Biochemist: The antibody covers a largely helical, acidic surface with exposed hydrophobic side chains. It belongs to the co-chaperone DjlA N-terminal domain-containing protein from Paramagnetospirillum.

The target sequence is: MAAAEGDIVLDEDQQTLYDEMCFAIDALDDGIALMHRTQDFVNLLLRRADDVALRDQTLAEVSRFFLGVIKAADLSPEYRIRRLKLFAKASVELLISKRPQVERNAVEPEATH

The starting Fv is: VH: QVQLQESGPGLVKPSETLSLTCTVSGYSITSALYWGWIRQPPGKGLEWIGSIRTDGTTYYNPSLKTRVTISVDTSKNQFSLKLSSVTAADTAVYYCARVYLLRPSGSHGRYTLIHIWGQGTMVTVSS VL: QSALTQPPSASGSPGQSVTISCTGTSSDIGGYNYVSWYQQHPGKAPKLMIYEVSKRLSGVPDRFSGSKSGNTASLTVSGLQAEDEADYYCSSYVGNYGVVFGGGTKLTVL

Structural biologist: All the structures, gains, losses and ties here are computational estimates, not measurements. H: and L: mark the heavy and light chains, each numbered sequentially, and target residues have no prefix. Each step starts from the baseline, the best design so far, and is compared with it.

Biochemist: H:L102, in CDR-H3, rests against E20 and F23. Characterise the effect of H:L102K on binding.

Structural biologist: Very unfavourable: predicted binding suffers badly, and the leucine stays. No reliable pose emerges, so the new contacts are unknown. A charged lysine is probably a poor substitute for leucine beside the F23 ring.

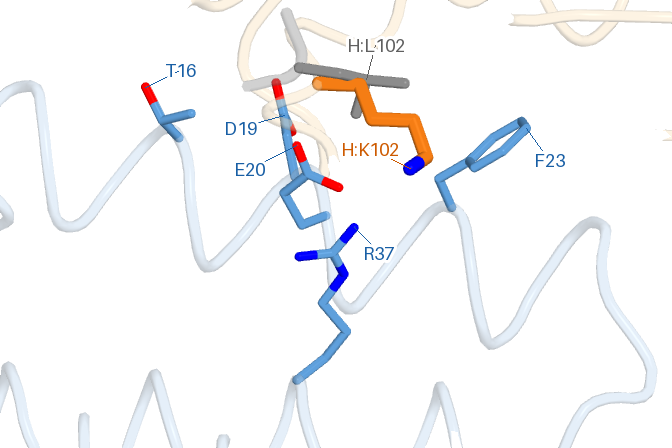
H:L102K laid onto the earlier pose, with the old side chain gray, the new one orange, and target residues including E20 and F23 blue. Here and below, any dashes link polar atoms that lie close in one sampled model; the discussion ignores those that don't recur across predictions.

Biochemist: H:Y27 has no stable target contact, while H:R103 forms a salt bridge with D13 and a backbone hydrogen bond to E20. What does H:Y27L + H:R103P do to the strength of the complex?

Structural biologist: It is predicted to weaken it, so neither replacement is kept. Proline lies against T16 and E20, the pose shifts, and contacts with Q15 rearrange. Proline has neither a charge nor a backbone NH, which could explain the loss, but H:Y27L may contribute.

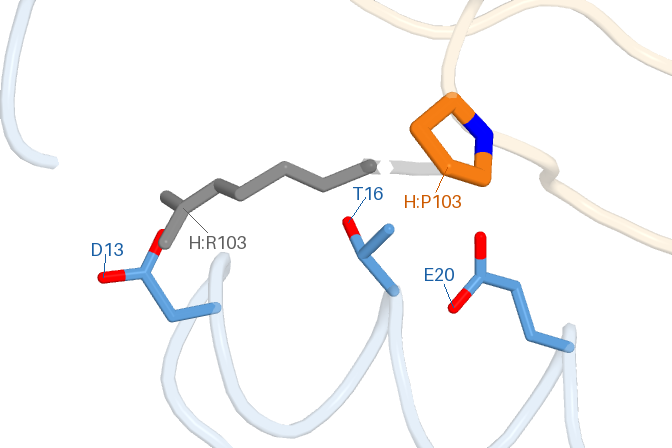
H:R103P with target residues D13, T16 and E20.

Biochemist: H:Y100 touches D19, C22 and F23 and hydrogen-bonds to D26. H:Y100N: good idea or bad idea?

Structural biologist: Neither, really. Predicted binding holds steady, and the baseline stands. Asparagine keeps the F23 contact and hydrogen-bonds to D19. The pose moves, with H:R103 trading D13 for E20, so gains and losses may cancel.

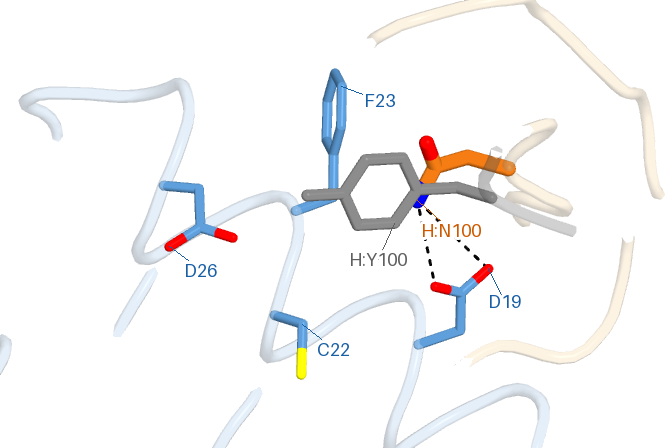
H:Y100N with target residues D19, C22, F23 and D26.

Biochemist: H:Y34 only grazes Q15 and D19. Does H:Y34W undermine what the baseline does well?

Structural biologist: No, it keeps pace in the prediction, though it isn't adopted. Tryptophan just brushes D19, the pose shifts, and H:R110 loses its salt bridge with D13. The larger ring seems to find little extra surface to cover.

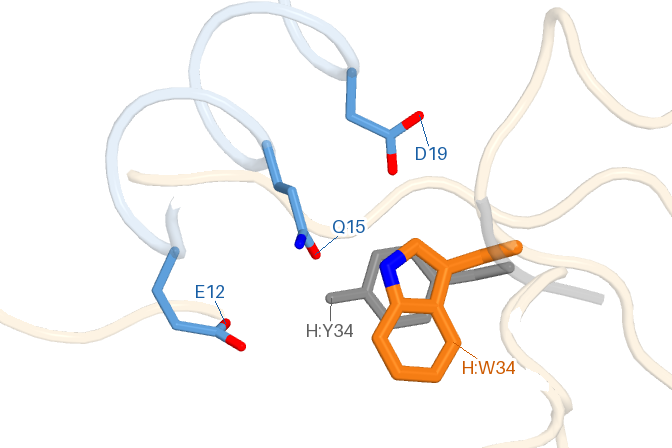
H:Y34W with target residues E12, Q15 and D19.

Biochemist: The H:S31 backbone hydrogen-bonds to Y18, and H:R53 hydrogen-bonds to Q15. How would you characterise H:S31R + H:R53K?

Structural biologist: Favourable: predicted binding improves, and both enter the baseline. H:R31 forms a salt bridge with E93, H:K53 has no lasting contact, and H:R103 loses D13. Arginine's reach to another acidic residue is a plausible reason, although this step doesn't separate the replacements.

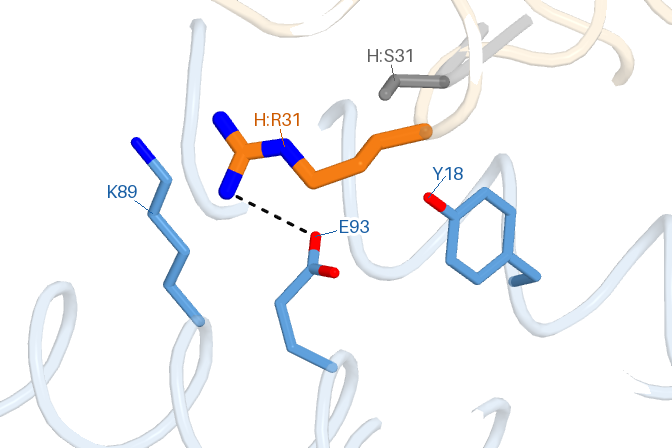
H:S31R with target residues Y18, K89 and E93.

Biochemist: H:L101 makes a backbone hydrogen bond to D19. What does H:L101N do to the complex's strength?

Structural biologist: Nothing notable in the model, so the baseline is unchanged. Asparagine makes the same bond, and because it comes from the backbone, the side chain probably matters little.

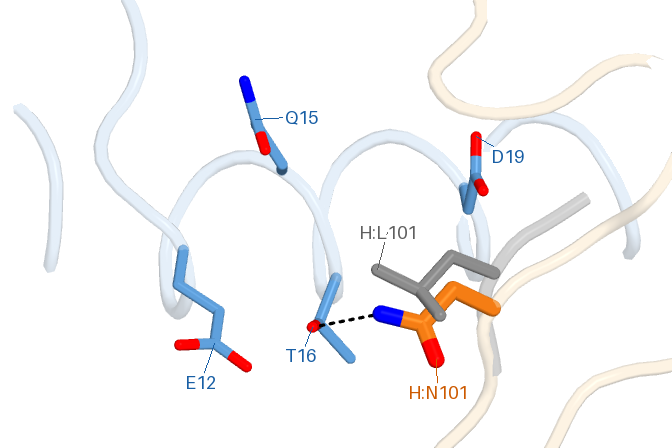
H:L101N with target residues E12, Q15, T16 and D19.

Biochemist: H:K53 has no consistent partner on the target. Is H:K53V a good idea or a bad one?

Structural biologist: A bad one; expected binding drops steeply, and lysine stays. The variant can't be placed on the target with confidence, and the contacts don't explain why. Perhaps a short, branched side chain disturbs CDR-H2 where arginine and lysine both fit.

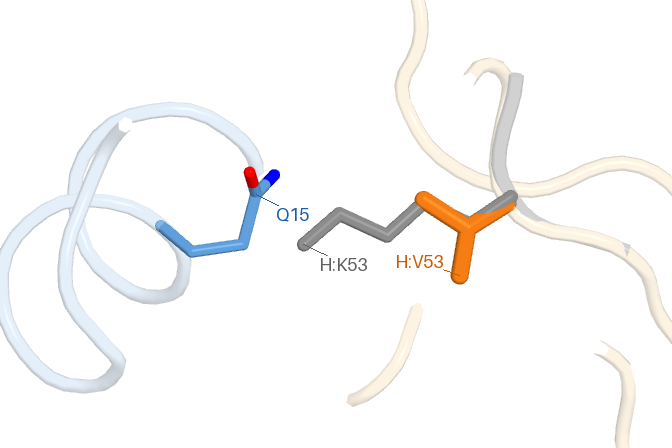
H:K53V laid onto the earlier pose, with target residue Q15.

Biochemist: L:L57, in CDR-L2, sits against F23 and A27. Does L:L57F undermine the baseline?

Structural biologist: No, it is predicted to build on it, and it carries forward. Phenylalanine touches both residues and adds D26, so the broader ring probably covers this stretch of helix better. Among changes elsewhere, H:K53 gains a salt bridge with E12 and H:Y100 loses its bond to D26.

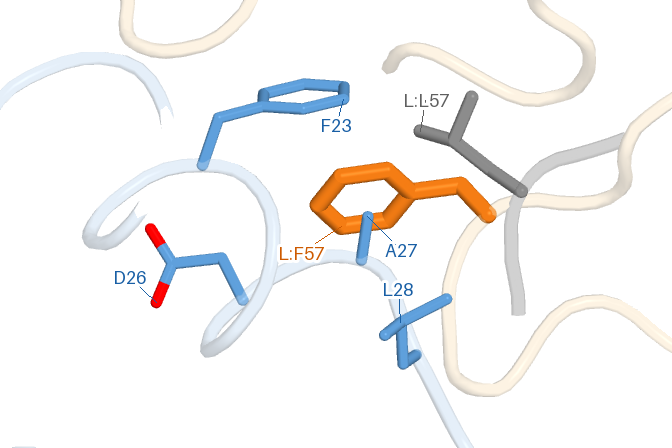
L:L57F with target residues F23, D26, A27 and L28.

Biochemist: H:L33 contacts Q15, and the framework residue L:Y51 contacts F23 and A27. Characterise the effect of H:L33G + L:Y51R.

Structural biologist: Strongly unfavourable for computed binding, so both are dropped. Glycine hardly reaches Q15, and arginine keeps only F23. The pose shifts, and despite some new contacts, H:K53 loses E12 and L:S58 loses hydrogen bonds to A27 and K85. Removing a side chain, placing a charge beside F23, or both could be responsible.

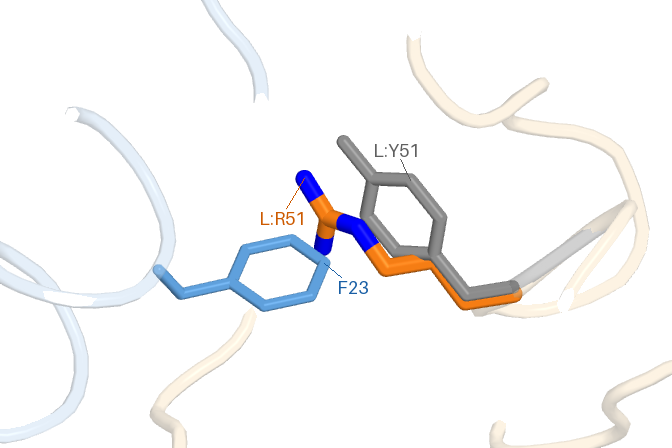
L:Y51R with target residue F23, the old binder laid onto the new pose.

Biochemist: H:Y100 now lies against D19, C22 and F23, and the H:L101 backbone still bonds to D19. What does H:Y100A + H:L101N do to the complex?

Structural biologist: It strengthens it in the prediction and becomes the baseline. Alanine keeps F23, and asparagine keeps the backbone bond. H:R98 adds a hydrogen bond to the D19 backbone, and H:R110 gains a salt bridge with E20. Losing the bulky ring may let CDR-H3 settle more snugly. H:L101N alone is neutral on an earlier baseline, which hints at the alanine, but the two may act together.

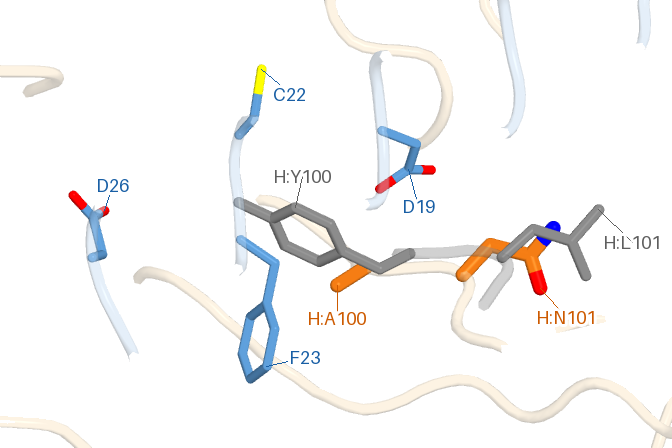
H:Y100A + H:L101N with target residues D19, C22, F23 and D26.

Biochemist: H:R31 now pairs with D7 and E93 and leans on Y18. L:S58 meets A27 through a backbone-to-backbone hydrogen bond and also bonds to D29 and K85. H:R31H + L:S58H: good idea or bad?

Structural biologist: Bad; predicted affinity falls sharply, and the baseline stands. Neither histidine holds a contact, the pose moves, and L:G59 loses its bond to D29. Histidine is probably too short and too weakly charged to replace arginine, and may be too bulky for the serine's site. Their shares of the loss are unknown.

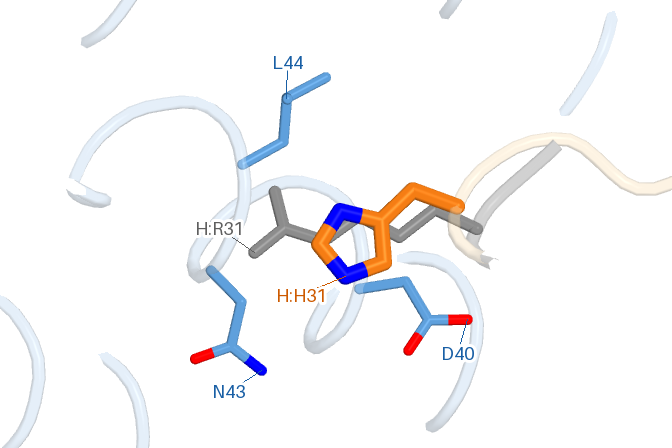
H:R31H with target residues D40, N43 and L44, the old binder laid onto the new pose.

Biochemist: H:R98 holds D19 by a salt bridge and a hydrogen bond, and L:Y51 still touches F23 and A27. Does H:R98M + L:Y51M undermine the baseline?

Structural biologist: Yes, severely in the model, so neither is kept. H:M98 loses hold of D19, while L:M51 retains both of the tyrosine's partners. That points toward the missing charge pair, without clearing the light-chain replacement.

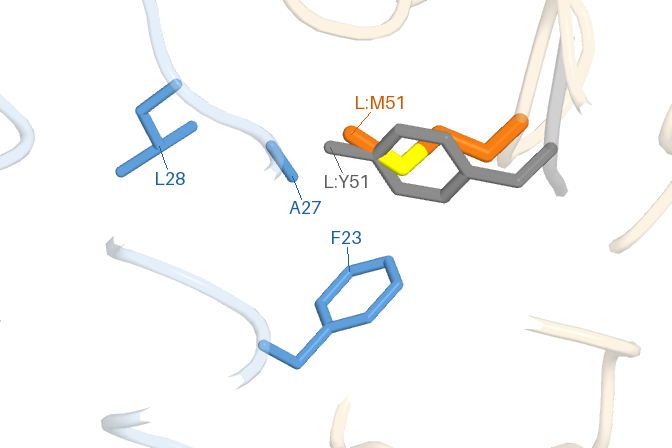
L:Y51M with target residues F23, A27 and L28.

Biochemist: H:L33 lies against Q15 and D19, and H:Y34 skims D19. Characterise the effect of H:L33R + H:Y34R.

Structural biologist: Unfavourable: modelled binding suffers, and the pair is set aside. H:R33 keeps Q15 and forms a salt bridge with E12, but comes close to the target's R104. H:R34 finds no stable partner, H:A100 loses F23, and H:R98 loses its bond to the D19 backbone. Repulsion and a disturbed CDR-H3 may outweigh the new bridge.

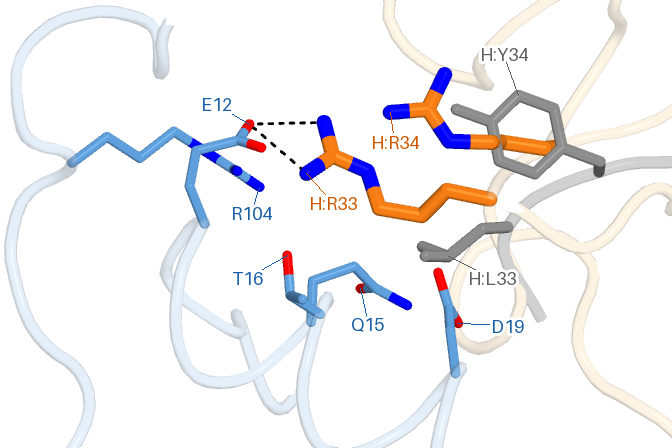
H:L33R + H:Y34R with target residues including E12, Q15, D19 and R104.

Biochemist: H:T30 makes no persistent target contact. What does H:T30K do to the strength of the complex?

Structural biologist: Nothing notable is predicted, and threonine stays. Lysine finds no regular partner either, though H:R110 picks up T16. An unpaired charge here seems to add little.

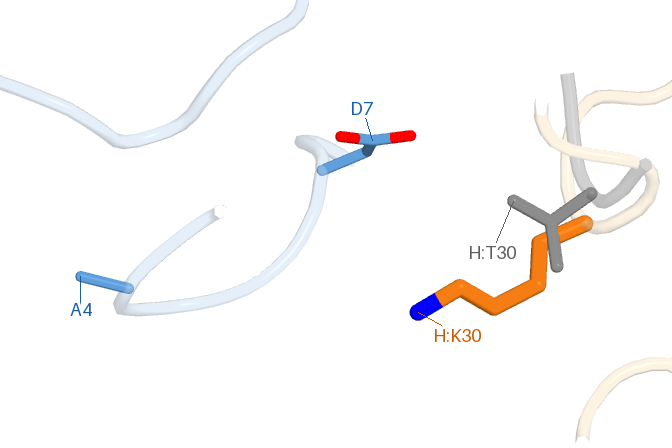
H:T30K with target residues A4 and D7.

Biochemist: Which design comes out best overall?

Structural biologist: The one carrying H:S31R + H:R53K + H:Y100A + H:L101N + L:L57F. It is predicted to bind far better than the start, and its interface is modelled with confidence.

Its sequence is: VH: QVQLQESGPGLVKPSETLSLTCTVSGYSITRALYWGWIRQPPGKGLEWIGSIKTDGTTYYNPSLKTRVTISVDTSKNQFSLKLSSVTAADTAVYYCARVANLRPSGSHGRYTLIHIWGQGTMVTVSS VL: QSALTQPPSASGSPGQSVTISCTGTSSDIGGYNYVSWYQQHPGKAPKLMIYEVSKRFSGVPDRFSGSKSGNTASLTVSGLQAEDEADYYCSSYVGNYGVVFGGGTKLTVL

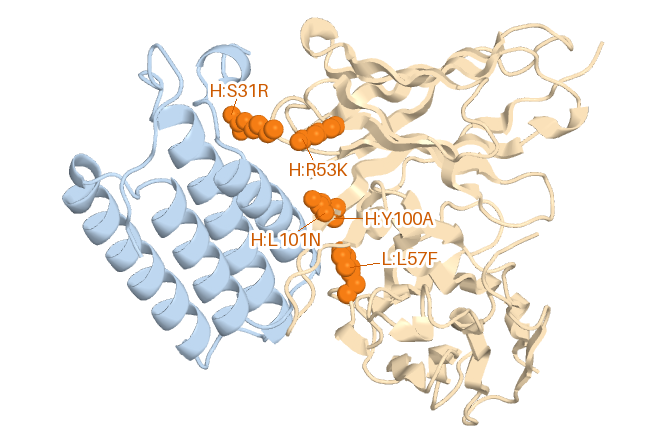
The whole final complex, with the target pale blue, the binder pale orange, and side chains that differ from the start as orange spheres.

Biochemist: So what does this target want from a binder?

Structural biologist: The predictions favour a largely hydrophobic cover over F23, made of H:A100, H:L102, H:L113, H:H115, L:L48, L:Y51 and L:F57. An aromatic ring does better than leucine at L:57, while H:100 can be small, at least alongside H:N101, which bonds through its backbone.

Around that core, they favour arginines with definite acidic partners: H:R98 for D19, H:R103 and H:R110 for E20, and H:R31 for D7 and E93. Small, polar L:S58 fastens the edge at A27, D29 and K85, and H:L33 covers Q15.

They argue against lysine at H:102 and valine at H:53, where a long, basic side chain is preferred. Less certainly, since these replacements come in pairs, they discourage removing the arginines at H:31, H:98 or H:103, enlarging L:S58, putting a charge at L:51, or swapping H:L33 for glycine or arginine. Even on this acidic surface, added positive charge appears useful only where it reaches a carboxylate and stays clear of F23 and R104.